Reading a nanobody interface with a DUF1540 protein

A glutamate sits on a strand of the DUF1540 domain-containing protein from Agathobacter, with an arginine just before it and an aspartate two places on. The nanobody examined here covers this charged patch and reaches a nearby helix and loop. A structure prediction model supplies every structure and outcome below, and none comes from a binding experiment.

Target sequence: MTRLDCNVEKCAYNADNCCKLREIDVKGTKAKKACDTQCGSFSNKACDCEVSAELAIHKETDVHCDAAKCKYNDHNSCMANQIGIKKNCTPNKCSTECASFECQA

Starting nanobody: EVQLVESGGRLVRTGGSLRLSCAASGDIYRISTVGWFRQAPGKEREVVAEILVRNGDPWHADFVKGRFTISRDNAKNTVYLQMNSLKPEDTAVYYCAAVLRFSDGKAEIHWGQGTQVTVSS

The predicted pose of the binder on its target:
């Protein structure tokens, strides 16, 4: 379990800078820096996401991560005590990133 | 497809106890979290408790802490809600719900049909 801070307010599961999912997937199999990662569990609020309003808000989340070059990654589990998920917006689209990614030399 | 069947709801007196069961069948491999929710007449449905299937880690809403306990029997794919020190305010239809997690990371929520709990004075 990892303390999760998430500022992606457009995500259906975001509330109070926390996540309503008990577990999430962070993607980035070839990632070498934070902006190469993303939250695979992101769901846009503008979609039919009324059901997520009933879920509890959790300060800790089980984080599954395929970014093997991150120093916190151990067998696709995040071992960090705390991570941040942030918006990563370009002119073409908005996406997410794990801001706590650290490349292992 | 996942099917959830709740059972155990009935009439009990104030201060009494009751155990609800939620049996899961079908594509249970996708179930990430099982939760209990309740809806009283004229009110919005609210979360009571959740349990993470992978490790059994429970969560309880503040209004039921010390009175209700969520648990899971892995062998039976069944989640329980032990309800103690019941109050008239606990009268509601109690729903079991499962959060499914798919390989692409997306989540879906599946609901049971509900079981009525009535707490009398």
């Amino acid at each position: 379990m990892t303390r999760l801070d998430c500022n992606v307010e457009k995500c259906a599961y975001n509330a109070d800078n926390c996540c309503k999912l008990r577990e999430i997937d962070v993607k980035g199999t070839k990632a070498k820096k934070a902006c190469d990662t993303q939250c695979g569990s992101f769901s846009n609020k503008a979609c039919d996401c009324e059901v997520s309003a009933e879920l509890a808000i959790h300060k800790e989340t089980d984080v599954h991560c395929d970014a093997a070059k991150c120093k916190y990654n151990d067998h696709n589990s995040c071992m960090a005590n705390q991570i941040g998920i942030k918006k990563n917006c370009t002119p073409n689209k908005c996406s997410t990133e794990c801001a706590s990614f650290e490349c292992q030399a | 497809e996942v099917q959830l069947v709740e059972s155990g709801g009935r009439l009990v007196r104030t201060g009494g106890s009751l155990r609800l069961s939620c049996a899961a069948s079908g594509d249970i491999y996708r179930i990430s979290t099982v939760g209990w929710f309740r809806q009283a007449p004229g009110k919005e449905r609210e979360v009571v408790a959740e349990i993470l299937v992978r490790n059994g880690d429970p969560w309880h809403a503040d209004f039921v802490k010390g009175r209700f306990t969520i648990s899971r029997d892995n062998a039976k794919n069944t989640v329980y809600l032990q309800m103690n020190s019941l109050k008239p305010e606990d009268t509601a239809v109690y729903y079991c719900a499962a959060v499914l997690r798919f390989s692409d990371g997306k989540a879906e929520i599946h609901w049971g049909q509900g079981t009525q709990v009535t707490v009398s004075s």

Numbering runs sequentially along each chain, with no antibody scheme. Each round makes one substitution in the template, the best design so far, and is judged against it.

Problem: What does E108R do in the binder's CDR3?

Solution: Predicted affinity is essentially unchanged. Glu108 has no stable partner, and arginine only grazes the target's Tyr13 and Glu50. The binder's Arg101 loses its salt bridge to target Glu23, at no evident cost. The template keeps Glu108.

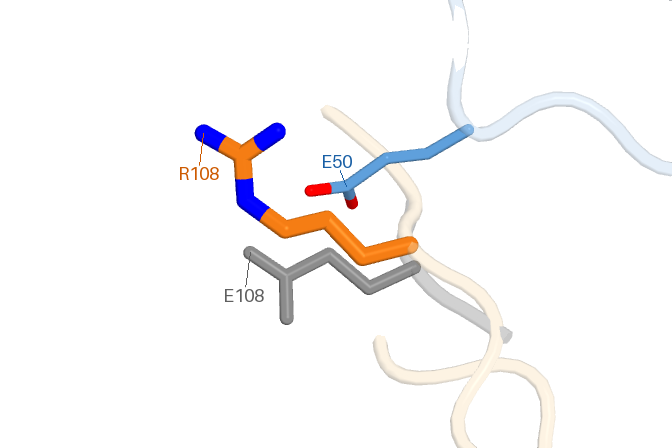
E108R beside target Glu50, with the old side chain in gray, the new one in orange and the target in blue. These views use one predicted model apiece and draw its polar contacts as dashes; the text counts only contacts that most of the models share.

Problem: How does R101D, also in CDR3, fare?

Solution: It is predicted to weaken binding. Arg101 rests against the target's Glu23 and forms salt bridges with it and Asp25. Aspartate gives these up and puts a negative charge near Glu23, which probably adds repulsion. Arg101 stays.

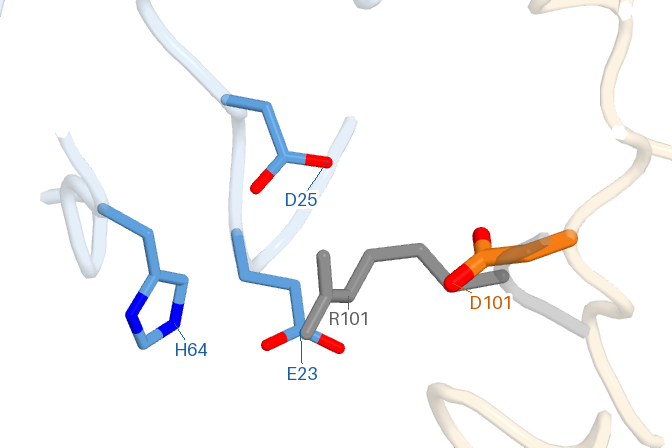
R101D with target Glu23, Asp25 and His64.

Problem: What follows from E50R in CDR2?

Solution: Predicted affinity falls sharply. The binder's Glu50 hydrogen bonds to the target's His58 and the backbone of Ala56. With arginine, the model cannot place the nanobody reliably. A longer, positive side chain is plausibly a poor replacement for a hydrogen bond acceptor, and Glu50 is retained.

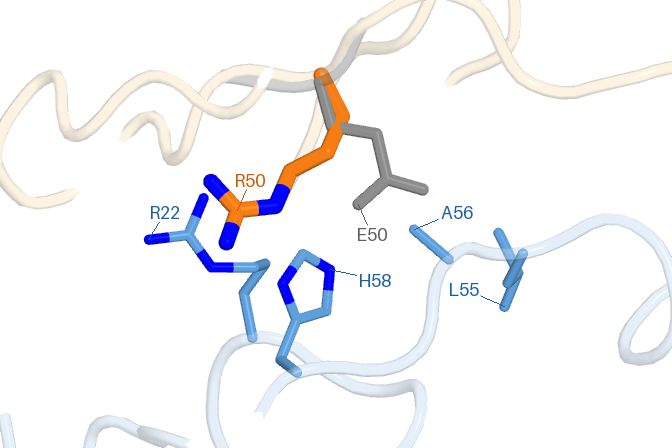
E50R laid onto the template's pose, near target Arg22, Leu55, Ala56 and His58.

Problem: Does G105T in CDR3 make a difference?

Solution: The variant ranks about level with the template, which stays. Gly105 bonds through its backbone to the target's Ser41, whereas threonine makes no lasting contact. That hydrogen bond therefore seems dispensable here.

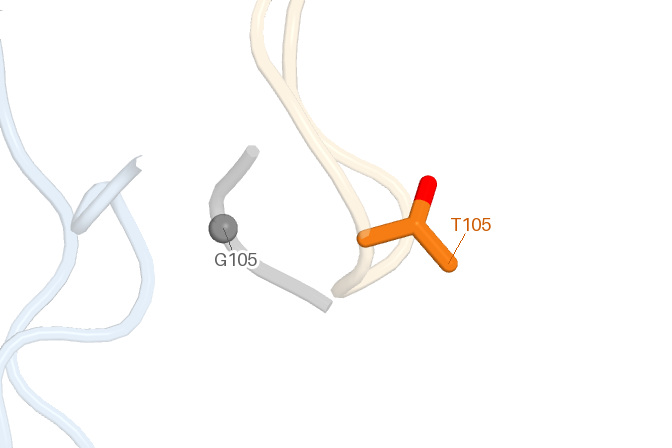
G105T, with the old binder laid onto the new pose.

Problem: What is the effect of W59V in CDR2?

Solution: Predicted binding hardly moves. Trp59 lies against the target's Ala56 and His58, while the much smaller valine just brushes Arg22. The ring's packing appears to contribute little, though it remains in the template.

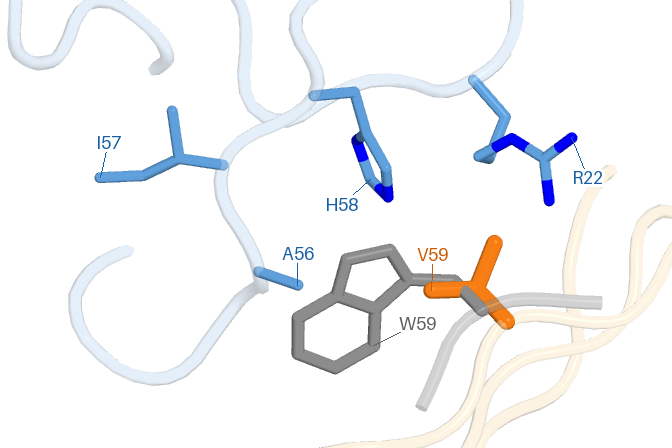
W59V with target Arg22, Ala56, Ile57 and His58.

Problem: How does L52W in CDR2 compare?

Solution: It outperforms the template in silico. Leu52 touches the target's Arg22 and Glu23. Tryptophan keeps both, extends to Met1 and Asp62, and hydrogen bonds to Glu23. A broad ring with a donor likely suits this acidic patch, even though binder Asp57 loses a backbone bond to target Arg22 and binder Trp59 leaves target His58. L52W is carried forward.

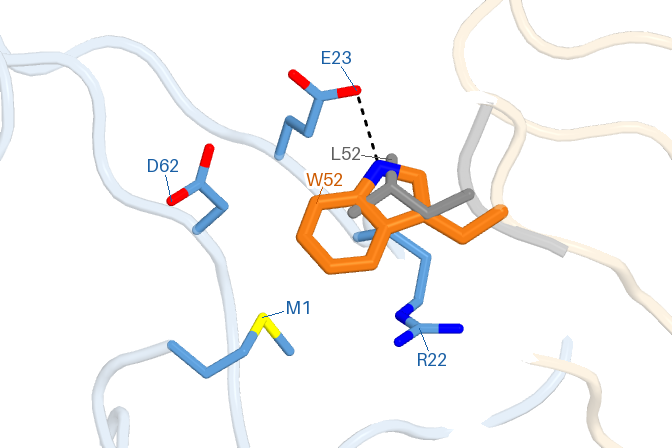
L52W with target Met1, Arg22, Glu23 and Asp62.

Problem: What happens with R101Y in CDR3?

Solution: The design ranks worse and is set aside. Like arginine, tyrosine contacts the target's Glu23 and His64. It also touches Ile24 and hydrogen bonds to Asp25 and the backbones of Ile24 and Asp25, but both salt bridges vanish and several neighboring contacts shift. Since aspartate also fares worse, positive charge is probably what matters.

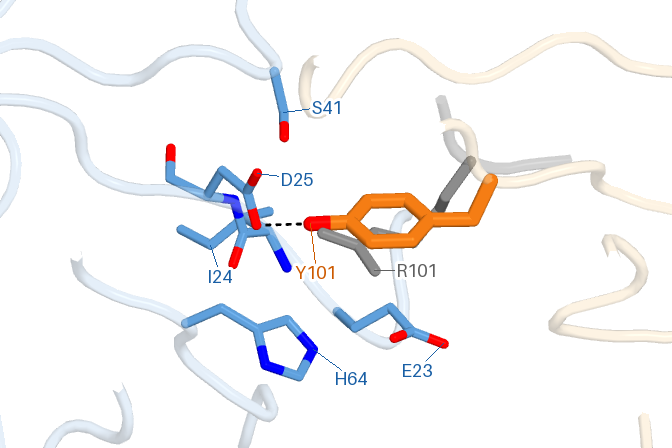
R101Y with target Glu23, Ile24, Asp25, Ser41 and His64.

Problem: What does S32R do in CDR1?

Solution: Computed affinity holds steady. Serine's hydrogen bond to the target's Glu23 becomes packing and a salt bridge. Meanwhile, binder Arg101 loses its hold on Glu23, and binder Thr33 leaves target Arg22. One arginine may simply replace the other. Ser32 stays.

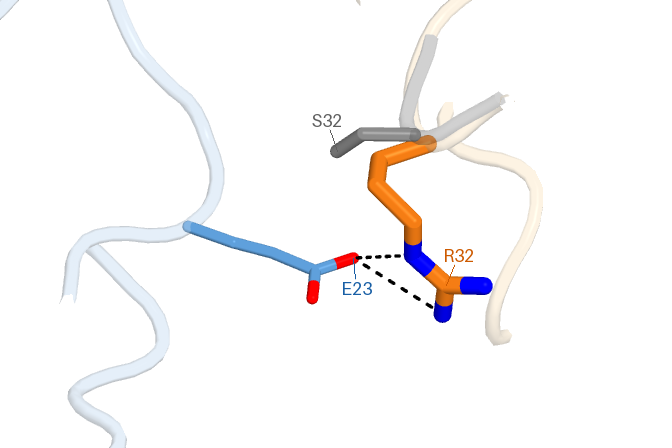
S32R beside target Glu23.

Problem: Where does E50Y in CDR2 rank?

Solution: It ranks far below the template. Glutamate's hydrogen bonds to target Ala56 and His58 give way to a complex with no dependable arrangement. Both large replacements fare badly, suggesting that this spot needs glutamate's size, its charge or both. Glu50 remains.

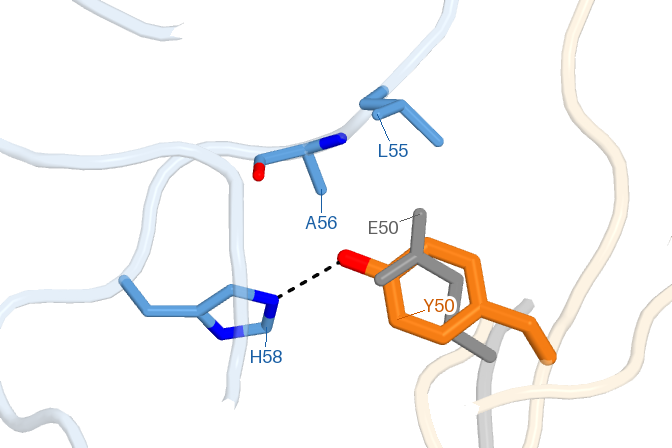
E50Y with target Leu55, Ala56 and His58.

Problem: How does S32Y in CDR1 fare?

Solution: It is predicted to destabilize the complex greatly and is dropped. Tyrosine leans on the target's Arg22 and Glu23 but lacks serine's hydrogen bond. Binder Arg101 and Trp111 also lose packing against target Glu23 and Glu54, respectively. Because flexible arginine is tolerated, the rigid ring may be the difficulty.

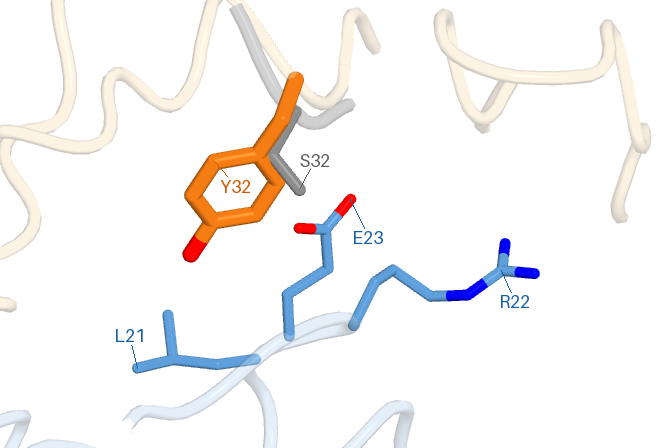
S32Y with target Leu21, Arg22 and Glu23.

Problem: What comes of R54H in CDR2?

Solution: The two designs perform alike in silico. Arg54 forms a salt bridge with the target's Asp62, and histidine finds no consistent partner. This pairing seems to matter less than those of binder Arg101. The template is unchanged.

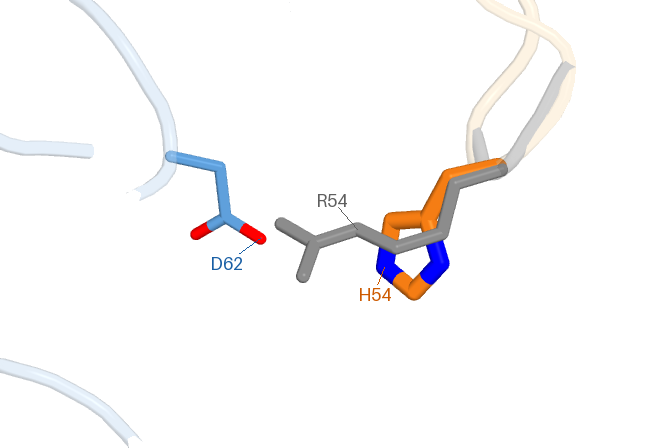
R54H beside target Asp62.

Problem: What is the effect of A107H in CDR3?

Solution: Predicted affinity rises. Ala107 touches the target's Tyr13 and Leu21, with a backbone bond to Tyr13. Histidine keeps Leu21 and trades Tyr13 for a hydrogen bond to the Glu23 backbone. Binder Ser32 gains packing against Glu23, and binder Lys106 bonds to the backbone of target Gly40. These links may seat the loop more firmly. A107H joins the template.

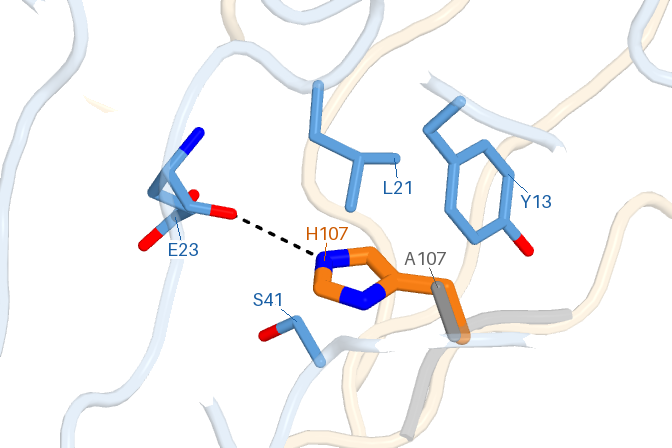
A107H with target Tyr13, Leu21, Glu23 and Ser41.

Problem: How does G105H in CDR3 compare?

Solution: It underperforms in silico, so Gly105 stays. Histidine preserves the backbone bond to target Ser41, hydrogen bonds to Asp25, and touches Asp25, Lys27 and Gly40. Binder His107 gains a backbone bond to target Tyr13, while binder Ser103 loses one to Lys27. With so much gained, and threonine tolerated earlier, the contacts do not explain the decline.

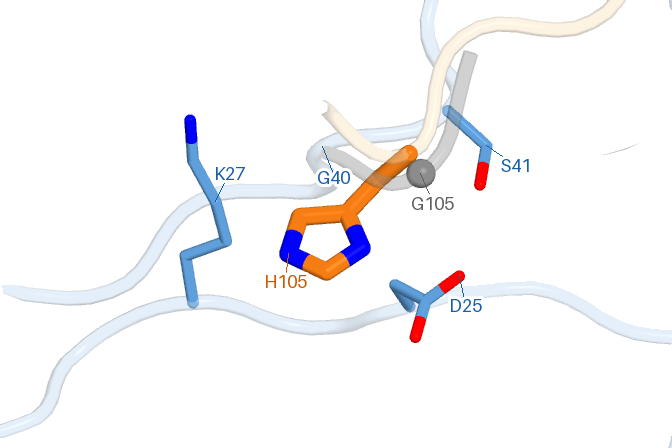
G105H with target Asp25, Lys27, Gly40 and Ser41.

Problem: What does S32Y do now that the template carries His107?

Solution: Predicted affinity again falls steeply, and serine is kept. Tyrosine covers the target's Arg22 and Glu23 without the hydrogen bond. Binder Thr33 and Arg101 lose their contacts with those residues, but S32R causes the same losses harmlessly, so the ring itself remains the likelier cause.

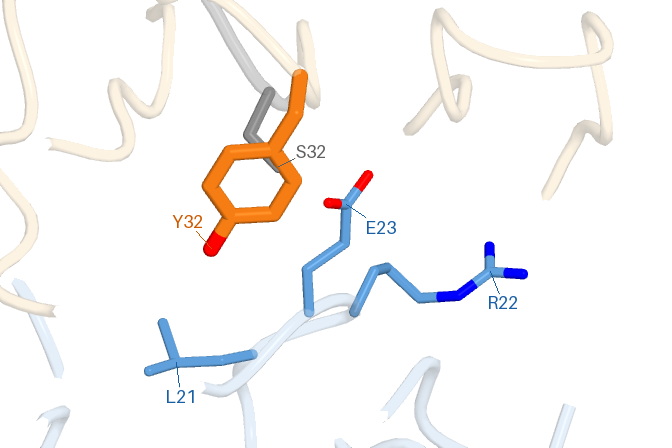
S32Y with target Leu21, Arg22 and Glu23 nearby.

Problem: Does I109L in CDR3 make a difference?

Solution: The ranking is about the same. Ile109 sits against the target's helical Val51 and Ser52 and nearby Leu55, all of which leucine only skims. The exact shape of this hydrophobic side chain seems unimportant. Ile109 stays.

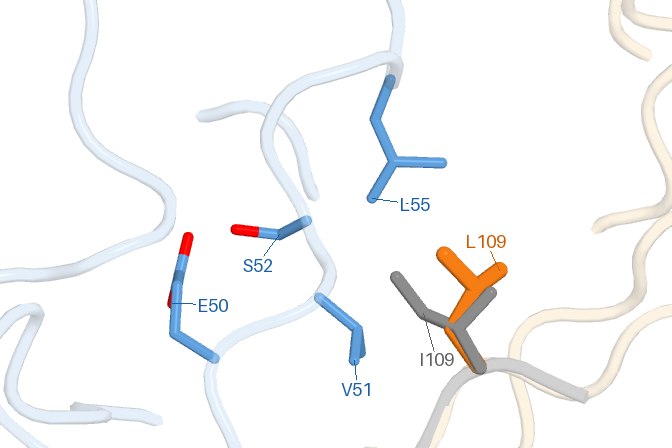
I109L with target Glu50, Val51, Ser52 and Leu55.

Problem: What happens with S32E in CDR1?

Solution: Modelled binding is much as before, and the template keeps serine. In place of serine's bond to target Glu23, glutamate bonds to the backbones of Arg22 and Glu23 and lies against both. Those gains may be offset by Glu23's like charge and the loss of binder Ser103's bond to target Lys27.

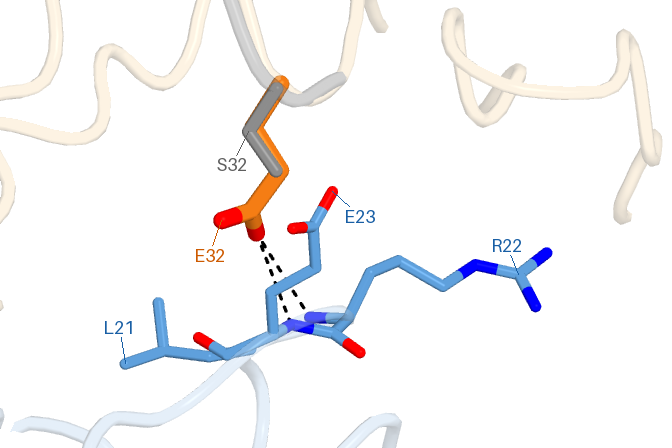
S32E with target Leu21, Arg22 and Glu23.

Problem: How does W52Y in CDR2 fare?

Solution: It is predicted to strengthen binding and is adopted. Tyrosine gives up the target's Met1, keeps Arg22, Glu23 and Asp62, and moves the hydrogen bond from Glu23 to Asp62. Binder Trp59 regains target His58, while binder Thr33 leaves Arg22. The smaller ring may position its donor more comfortably.

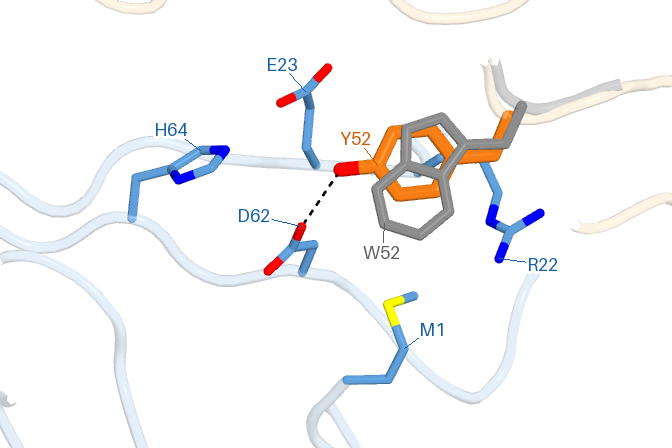
W52Y with target Met1, Arg22, Glu23, Asp62 and His64.

The best design overall differs from the start by L52Y and A107H. It ranks far better than the starting nanobody, and its interface is predicted with confidence.

Final nanobody: EVQLVESGGRLVRTGGSLRLSCAASGDIYRISTVGWFRQAPGKEREVVAEIYVRNGDPWHADFVKGRFTISRDNAKNTVYLQMNSLKPEDTAVYYCAAVLRFSDGKHEIHWGQGTQVTVSS

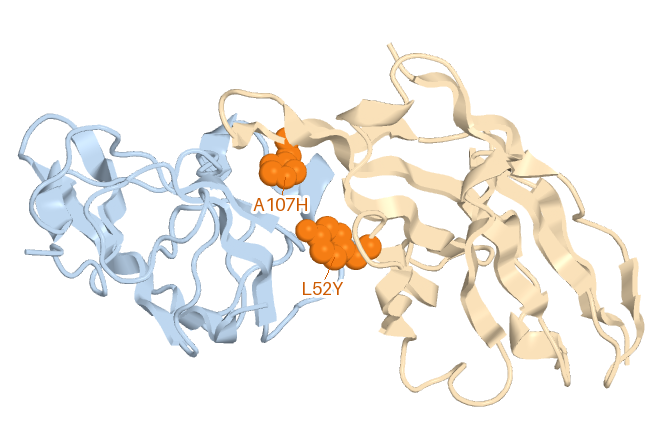
The final complex, with the target pale blue, the binder pale orange and side chains that differ from the start as orange spheres.

The predictions favor a binder that surrounds the target's Glu23, Asp25 and Asp62 with positive charge and hydrogen bond donors. That means arginine at binder position 101, histidine at 107 and an aromatic donor at 52, where tyrosine leads tryptophan and tryptophan leads leucine. They also strongly favor keeping binder Glu50 against the target's Ala56 and His58.

Binder positions 54, 59, 108 and 109 each tolerate the one alternative tried. Position 32 accepts serine, arginine or glutamate, and 105 accepts glycine or threonine. The choices to avoid in these models are tyrosine at 32 and arginine or tyrosine at 50 above all, followed by histidine at 105 and loss of the positive charge at 101.